# Tuning a minibinder against dynein light chain 1

The target is cytoplasmic dynein light chain 1 from Kluyveromyces lactis.

Target sequence: MSKPVLKASDITDELRDEIFELSSNATANYKLEREIAAYIKKQLDVSQGETWHVIVGKNFGSYVTHEKGYFVYFYIGPLAFLVFKTA

Starting binder: SSDSEVEEVVVGTYRDKDGNEILVEIEYVRENGELIAYVYIYYLGRVYRSRYTIAPNQRIAVVFATDDDN

All structures and binding effects described here are computed predictions, not measurements.

## 1. Ser50Tyr and Thr53Pro

In the binder's fourth strand, Ser50 grazes target Tyr63, while Thr53 makes no lasting contact. Is the Ser50Tyr, Thr53Pro variant predicted to bind more strongly or weakly than the start?

More weakly, so the start remains the incumbent. Binder Tyr50 and Ile41 pack against target Tyr63, but that ring loses its packing with binder Val39 and Ile60 and its hydrogen bond with Tyr52. Proline may distort the strand, though neither mutation is isolated here.

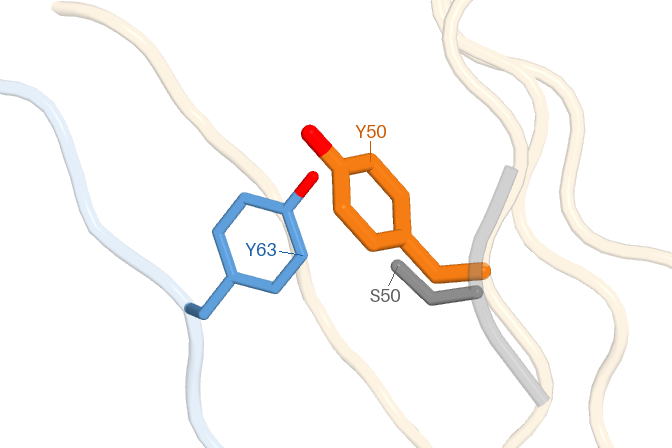
Ser50Tyr beside target Tyr63, with the old side chain gray, the new one orange and target residues blue. Throughout, dashed lines are the polar contacts of just the one model drawn; the discussion ignores those that don't recur across predictions.

## 2. Gln58Asp and Thr66Asn

Binder Gln58, in strand five, rests against target Thr65, and loop residue Thr66 hydrogen-bonds through its backbone to target Tyr75. Say we introduce Gln58Asp and Thr66Asn: gain, loss or no real change?

A large predicted loss, with no reliable bound arrangement. Either mutation could be responsible.

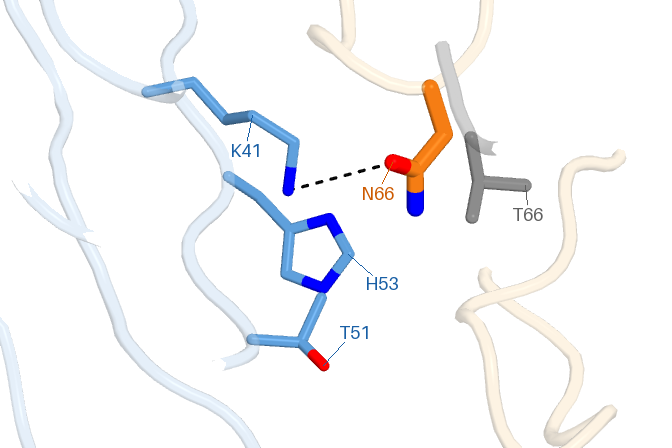
Thr66Asn near target Lys41, Thr51 and His53, with the old binder laid onto the new pose.

## 3. Val62Phe

Val62, in the binder's fifth strand, packs against target Tyr63. What is the expected outcome of Val62Phe?

Probably much weaker binding. The binder no longer docks convincingly, perhaps because a phenyl ring is too bulky for a spot that accommodates compact, strand-friendly valine.

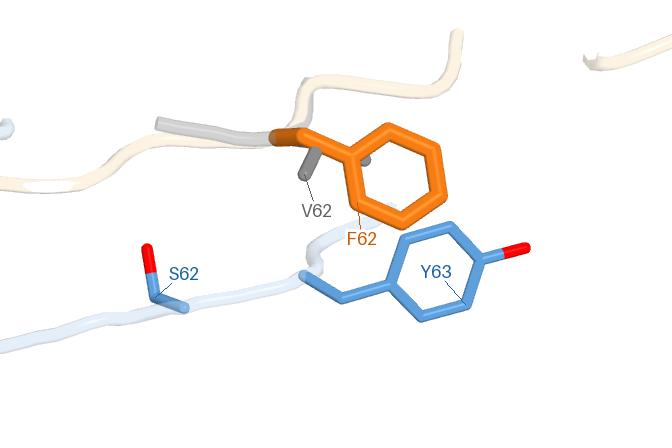
Val62Phe beside target Ser62 and Tyr63.

## 4. Arg59Trp and Ile60Gln

On the same strand, Arg59 pairs backbones with target His66 and lies against His66 and Lys68. Binder Ile60 touches target Tyr63. What's the verdict on Arg59Trp with Ile60Gln?

Unfavorable: far weaker predicted binding, with no dependable pose. A rigid ring replacing a flexible chain could hurt, as could a polar amide replacing a hydrophobic contact.

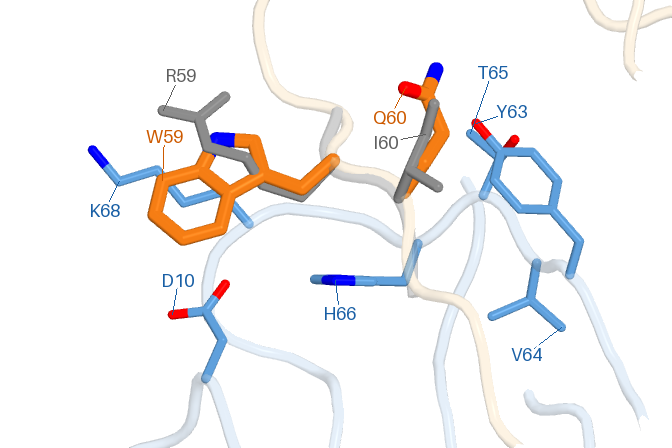
Arg59Trp and Ile60Gln among target Asp10, Tyr63, Val64, Thr65, His66 and Lys68.

## 5. Ile41Tyr and Ala65Phe

Binder Ile41, in strand three, brushes target Tyr63. Ala65, in strand five, packs against target Phe60 and bonds to its backbone. Do Ile41Tyr and Ala65Phe make a stronger or weaker binder?

Far weaker, by prediction, and its placement becomes uncertain. Both mutations add bulk, so crowding at either site is plausible.

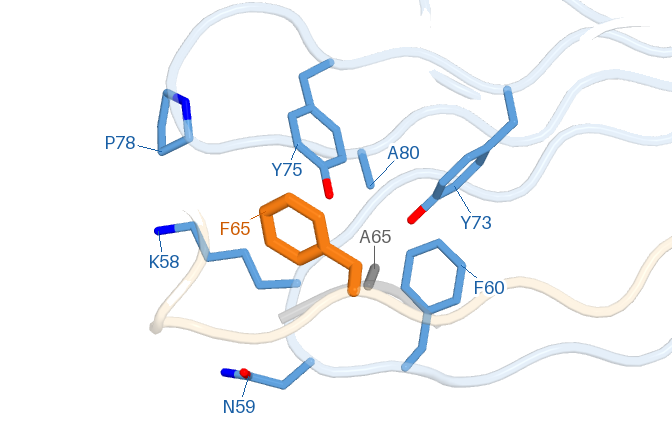
Ala65Phe amid target residues including Phe60, Tyr73, Tyr75 and Ala80.

## 6. Asp67His

Binder loop residue Asp67 makes backbone hydrogen bonds to target Lys58 and Asn59. Suppose we make Asp67His: gain, loss or no real change?

No real change is predicted, and the incumbent stays. His67 keeps the Lys58 bond and both packs against and hydrogen-bonds to target Tyr75. Binder Thr66 loses its own bond to that tyrosine, so the changes may cancel.

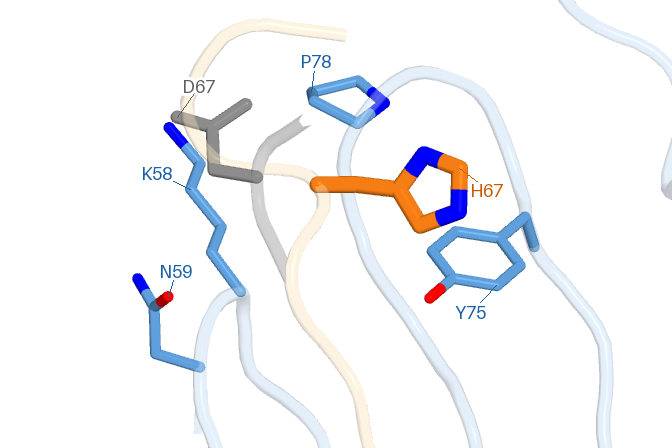
Asp67His near target Lys58, Asn59, Tyr75 and Pro78.

## 7. Asn57Val

Asn57, in the binder loop before strand five, pairs backbones with target Lys68. What should we expect from Asn57Val?

Probably unchanged binding, so it is not kept. Valine makes the same bond, which apparently depends little on the side chain.

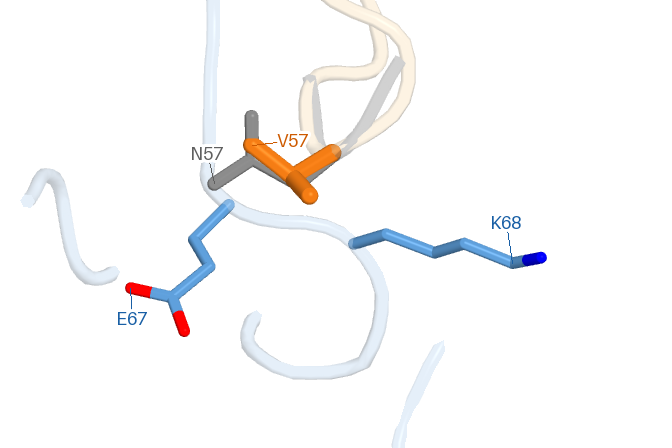
Asn57Val beside target Glu67 and Lys68.

## 8. Arg59Met

Binder Arg59 lies against target His66 and Lys68, close to the lysine's like charge. What's the verdict on Arg59Met?

Unfavorable: much weaker predicted binding, without a trustworthy pose. Any relief from repulsion seems outweighed by losing arginine's reach or polar tip, though the contacts don't establish why.

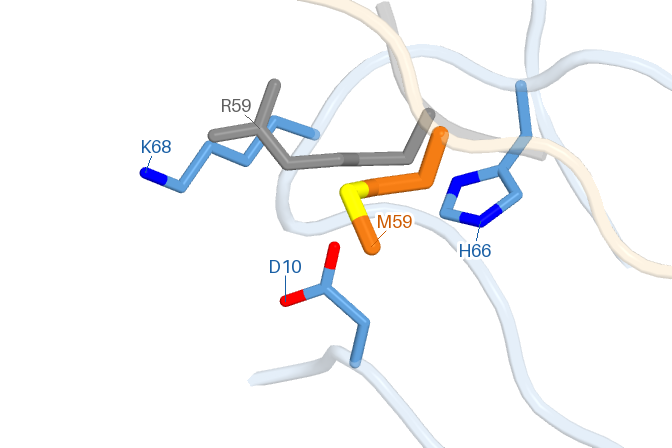
Arg59Met near target Asp10, His66 and Lys68.

## 9. Gly12Asn and Glu21Pro

Gly12 and Glu21, in the binder's first and second strands, have no consistent target contacts. Is the Gly12Asn, Glu21Pro variant stronger or weaker than the incumbent?

Slightly stronger in the prediction, and both mutations carry forward. Asn12 skims target Lys7 and Ala8, while Pro21 stays off the interface. Binder Ala65 gains packing with target Tyr73, but contacts with target Thr65 and Leu82 lapse. This reshuffle doesn't clearly explain the gain.

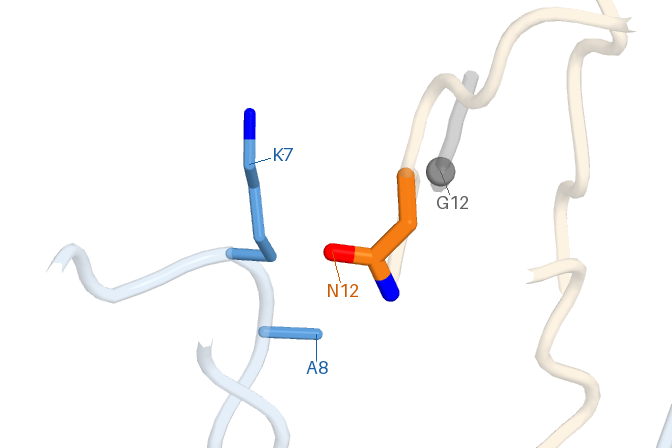
Gly12Asn beside target Lys7 and Ala8.

## 10. Ala65Asn

Binder Ala65 now nestles against target Phe60 and Tyr73, still pairing backbones with Phe60. Say we engineer in Ala65Asn: gain, loss or no real change?

A large predicted loss. Yet Asn65 keeps the Phe60 contacts, hydrogen-bonds to target Tyr75 and the Lys58 backbone, and packs against Tyr75 and Ala80. Its Tyr73 contact goes, as does binder Thr66's bond to target Tyr75. Stripping water from an amide among aromatic rings may cost more than the new bonds repay.

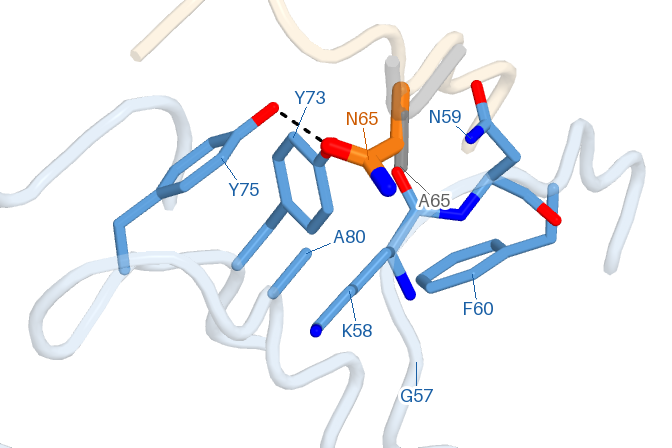
Ala65Asn amid target residues including Lys58, Phe60, Tyr73, Tyr75 and Ala80.

## 11. Tyr52Asp and Asn57Asp

Binder Tyr52, in strand four, leans on target Tyr63, while binder Asn57 holds the backbone of target Lys68. What is the expected outcome of Tyr52Asp with Asn57Asp?

Probably improved binding, making this the new incumbent. Asp52 hydrogen-bonds to Tyr63, Asp57 keeps the backbone bond, and binder Gln58 and Ile60 gain packing against target Thr65. Negative charge near Lys68 might also help, but neither mutation can be credited alone.

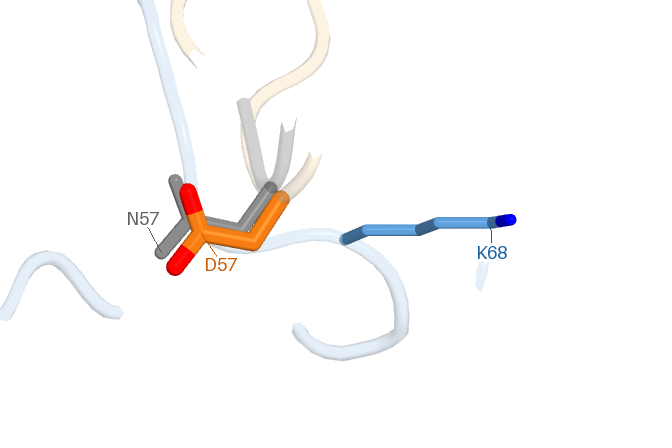
Asn57Asp beside target Lys68.

## 12. Gln58Asn

Binder Gln58 again rests on target Thr65. What's the verdict on Gln58Asn?

Unfavorable: far weaker predicted binding, with no settled pose. Asparagine keeps the amide but is one carbon shorter. Like aspartate in round 2, it may lack the reach or the strand preference this position needs.

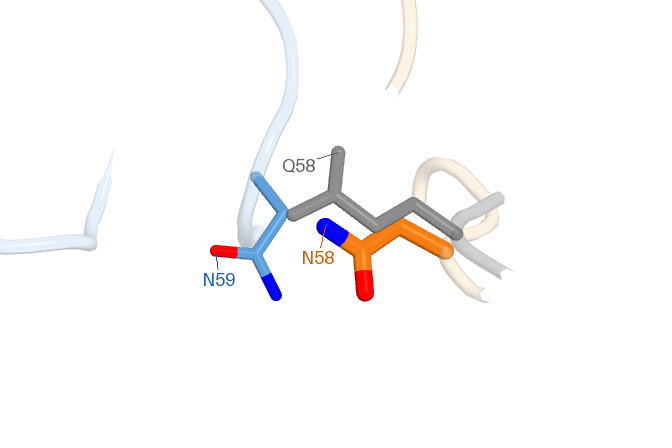
Gln58Asn near target Asn59, with the old binder superimposed on the new pose.

## 13. Asp52Tyr and Thr66Ser

Binder Asp52 hydrogen-bonds to target Tyr63, and the backbone of binder Thr66 to target Tyr75. Do Asp52Tyr and Thr66Ser strengthen or weaken binding?

They are predicted to weaken it. Both positions keep those bonds, and Tyr52 adds packing. However, binder Ser50 loses a hydrogen bond to target Tyr63, Ile60 leaves target Thr65, and Asp67 unpairs from target Lys58. This fits a preference for Asp52, although Thr66Ser could be responsible.

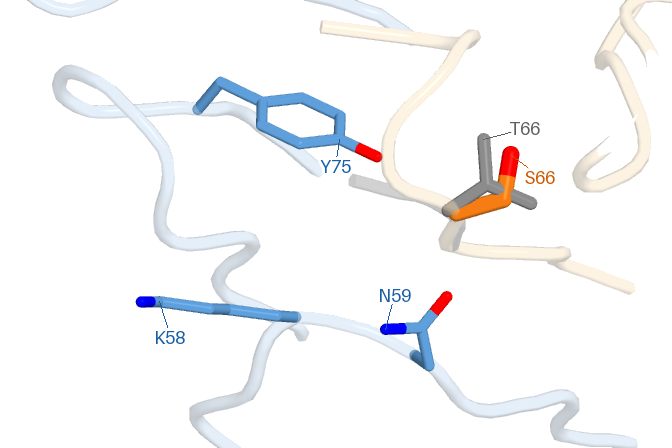
Thr66Ser near target Lys58, Asn59 and Tyr75.

## 14. Ile60Ala

Binder Ile60 spans target Tyr63 and Thr65. Suppose we make Ile60Ala: gain, loss or no real change?

No real change is predicted, so isoleucine stays. Ala60 only brushes the target from Tyr63 to His66. New packing elsewhere, including binder Val63 against target Leu82, may compensate.

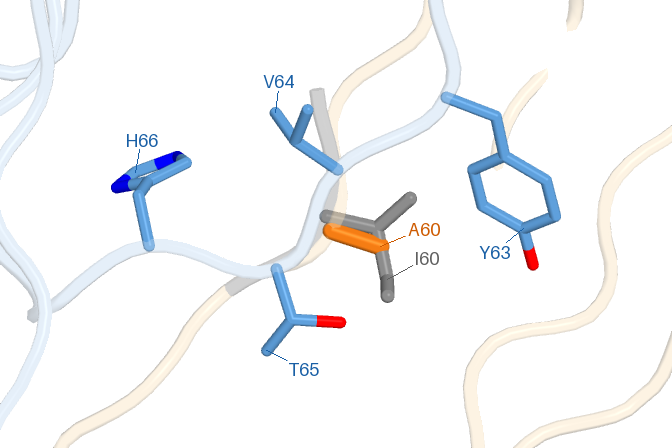
Ile60Ala alongside target Tyr63, Val64, Thr65 and His66.

## 15. Val63Asp

Binder Val63, in strand five, pairs backbones with target Ser62 and presses against Phe71 and Tyr73. What should we expect from Val63Asp?

Probably greatly diminished binding. No convincing complex emerges, likely because burying a charge against aromatic rings is costly.

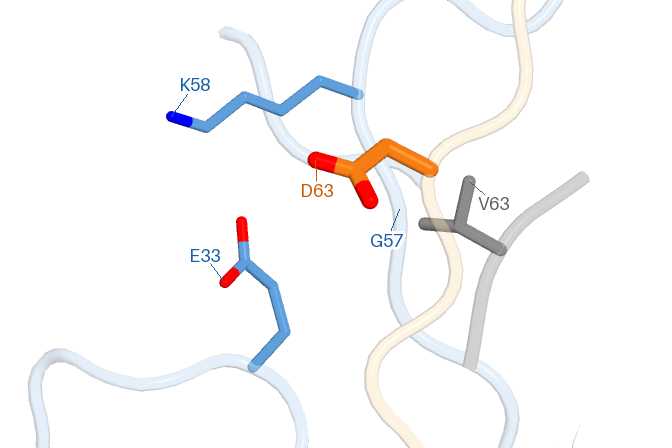
Val63Asp near target Glu33, Gly57 and Lys58, with the old binder overlaid on the new pose.

## 16. Ser50Tyr

In the incumbent, Ser50 hydrogen-bonds to target Tyr63. What's the verdict on Ser50Tyr alone?

Favorable: slightly stronger predicted binding, and it joins the incumbent. Tyr50 trades the bond for packing against Tyr63, plausibly covering more of the ring. Round 1's loss may therefore reflect Thr53Pro or the different surroundings, which then included binder Tyr52.

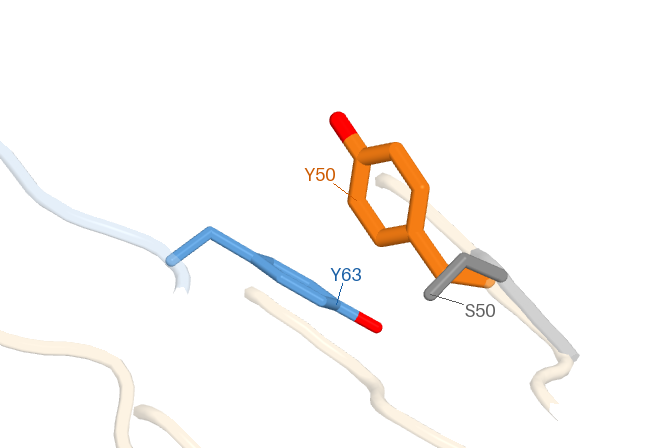
Ser50Tyr beside target Tyr63.

## 17. Thr13Glu and Glu34Gln

Thr13 and Glu34, in the binder's first and third strands, make no persistent target contact. Is the Thr13Glu, Glu34Gln variant stronger or weaker?

Neither: it is predicted to be on par, and is not kept. Glu13 grazes target Lys7, and Gln34 remains uninvolved. Binder Asp69 gains a salt bridge to that lysine, perhaps too exposed to matter.

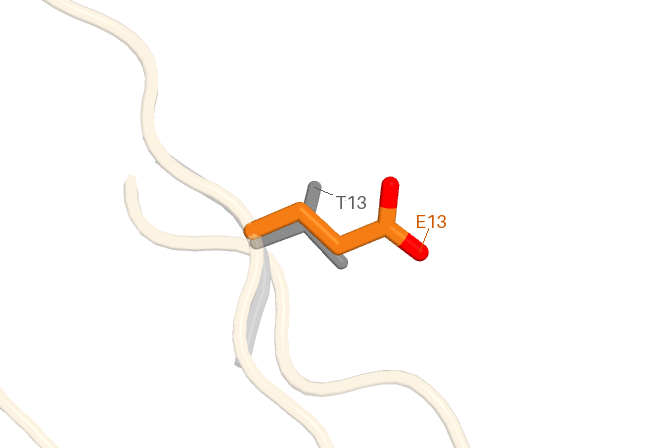
Thr13Glu, with no target residue close enough to draw.

## 18. Glu34Gln and Arg46Glu

Like Glu34, binder Arg46 in strand four lacks a steady target partner. Say we combine Glu34Gln and Arg46Glu: gain, loss or no real change?

No real change is predicted, and the incumbent stands. Neither new side chain engages the target, which probably explains the indifference.

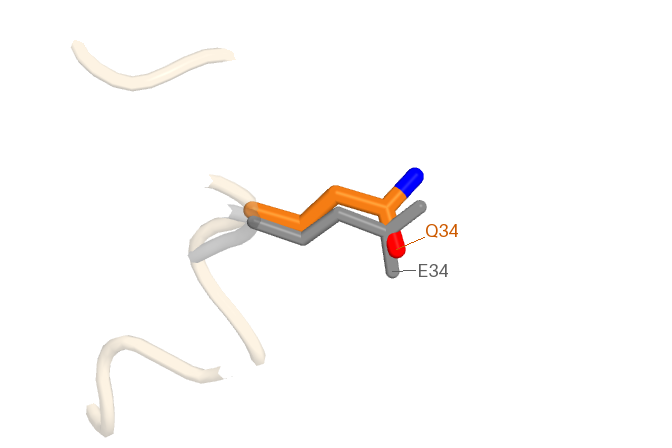
Glu34Gln, with no target residue near enough to show.

## What this target wants

The best design comes from round 16 and carries Gly12Asn, Glu21Pro, Ser50Tyr, Tyr52Asp and Asn57Asp. It is predicted to bind far better than the start, with a confidently modelled interface.

Final binder: SSDSEVEEVVVNTYRDKDGNPILVEIEYVRENGELIAYVYIYYLGRVYRYRDTIAPDQRIAVVFATDDDN

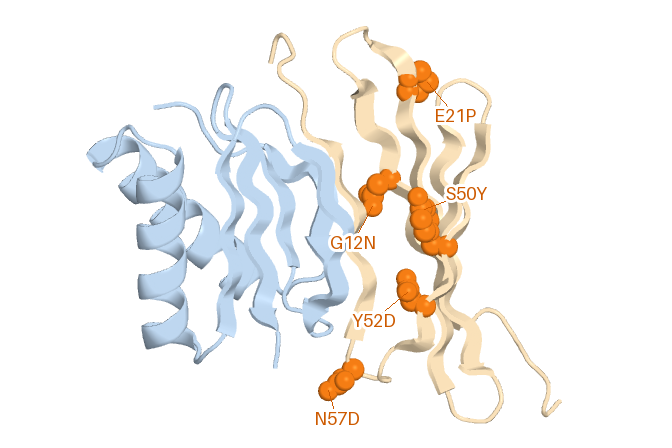
The final complex, with the target pale blue, the binder pale orange and side chains that differ from the start as orange spheres.

The predictions favor a binder strand that pairs with the target's backbone, joining binder positions 59, 61, 63 and 65 to target His66, Val64, Ser62 and Phe60. Compact nonpolar side chains suit it: alanine at 61 and 65 and valine at 63 meet the aromatic patch of target Phe60, Phe71 and Tyr73, while valine at 62 meets target Tyr63. Binder Gln58 and Arg59 are worth preserving, whereas position 60 tolerates alanine.

Around target Tyr63, the favored arrangement combines packing from binder Tyr50 with a hydrogen bond from Asp52, which arrives together with Asp57. Binder loop positions 57 and 67, which bond through their backbones, accept the substitutions tried.

The predictions argue against a bulky ring at binder position 62, a negative charge at 63, a polar amide at 65, a shorter side chain at 58 and methionine at 59. Extra hydrogen bonds are no guarantee of better predicted binding when a side chain suits its surroundings poorly.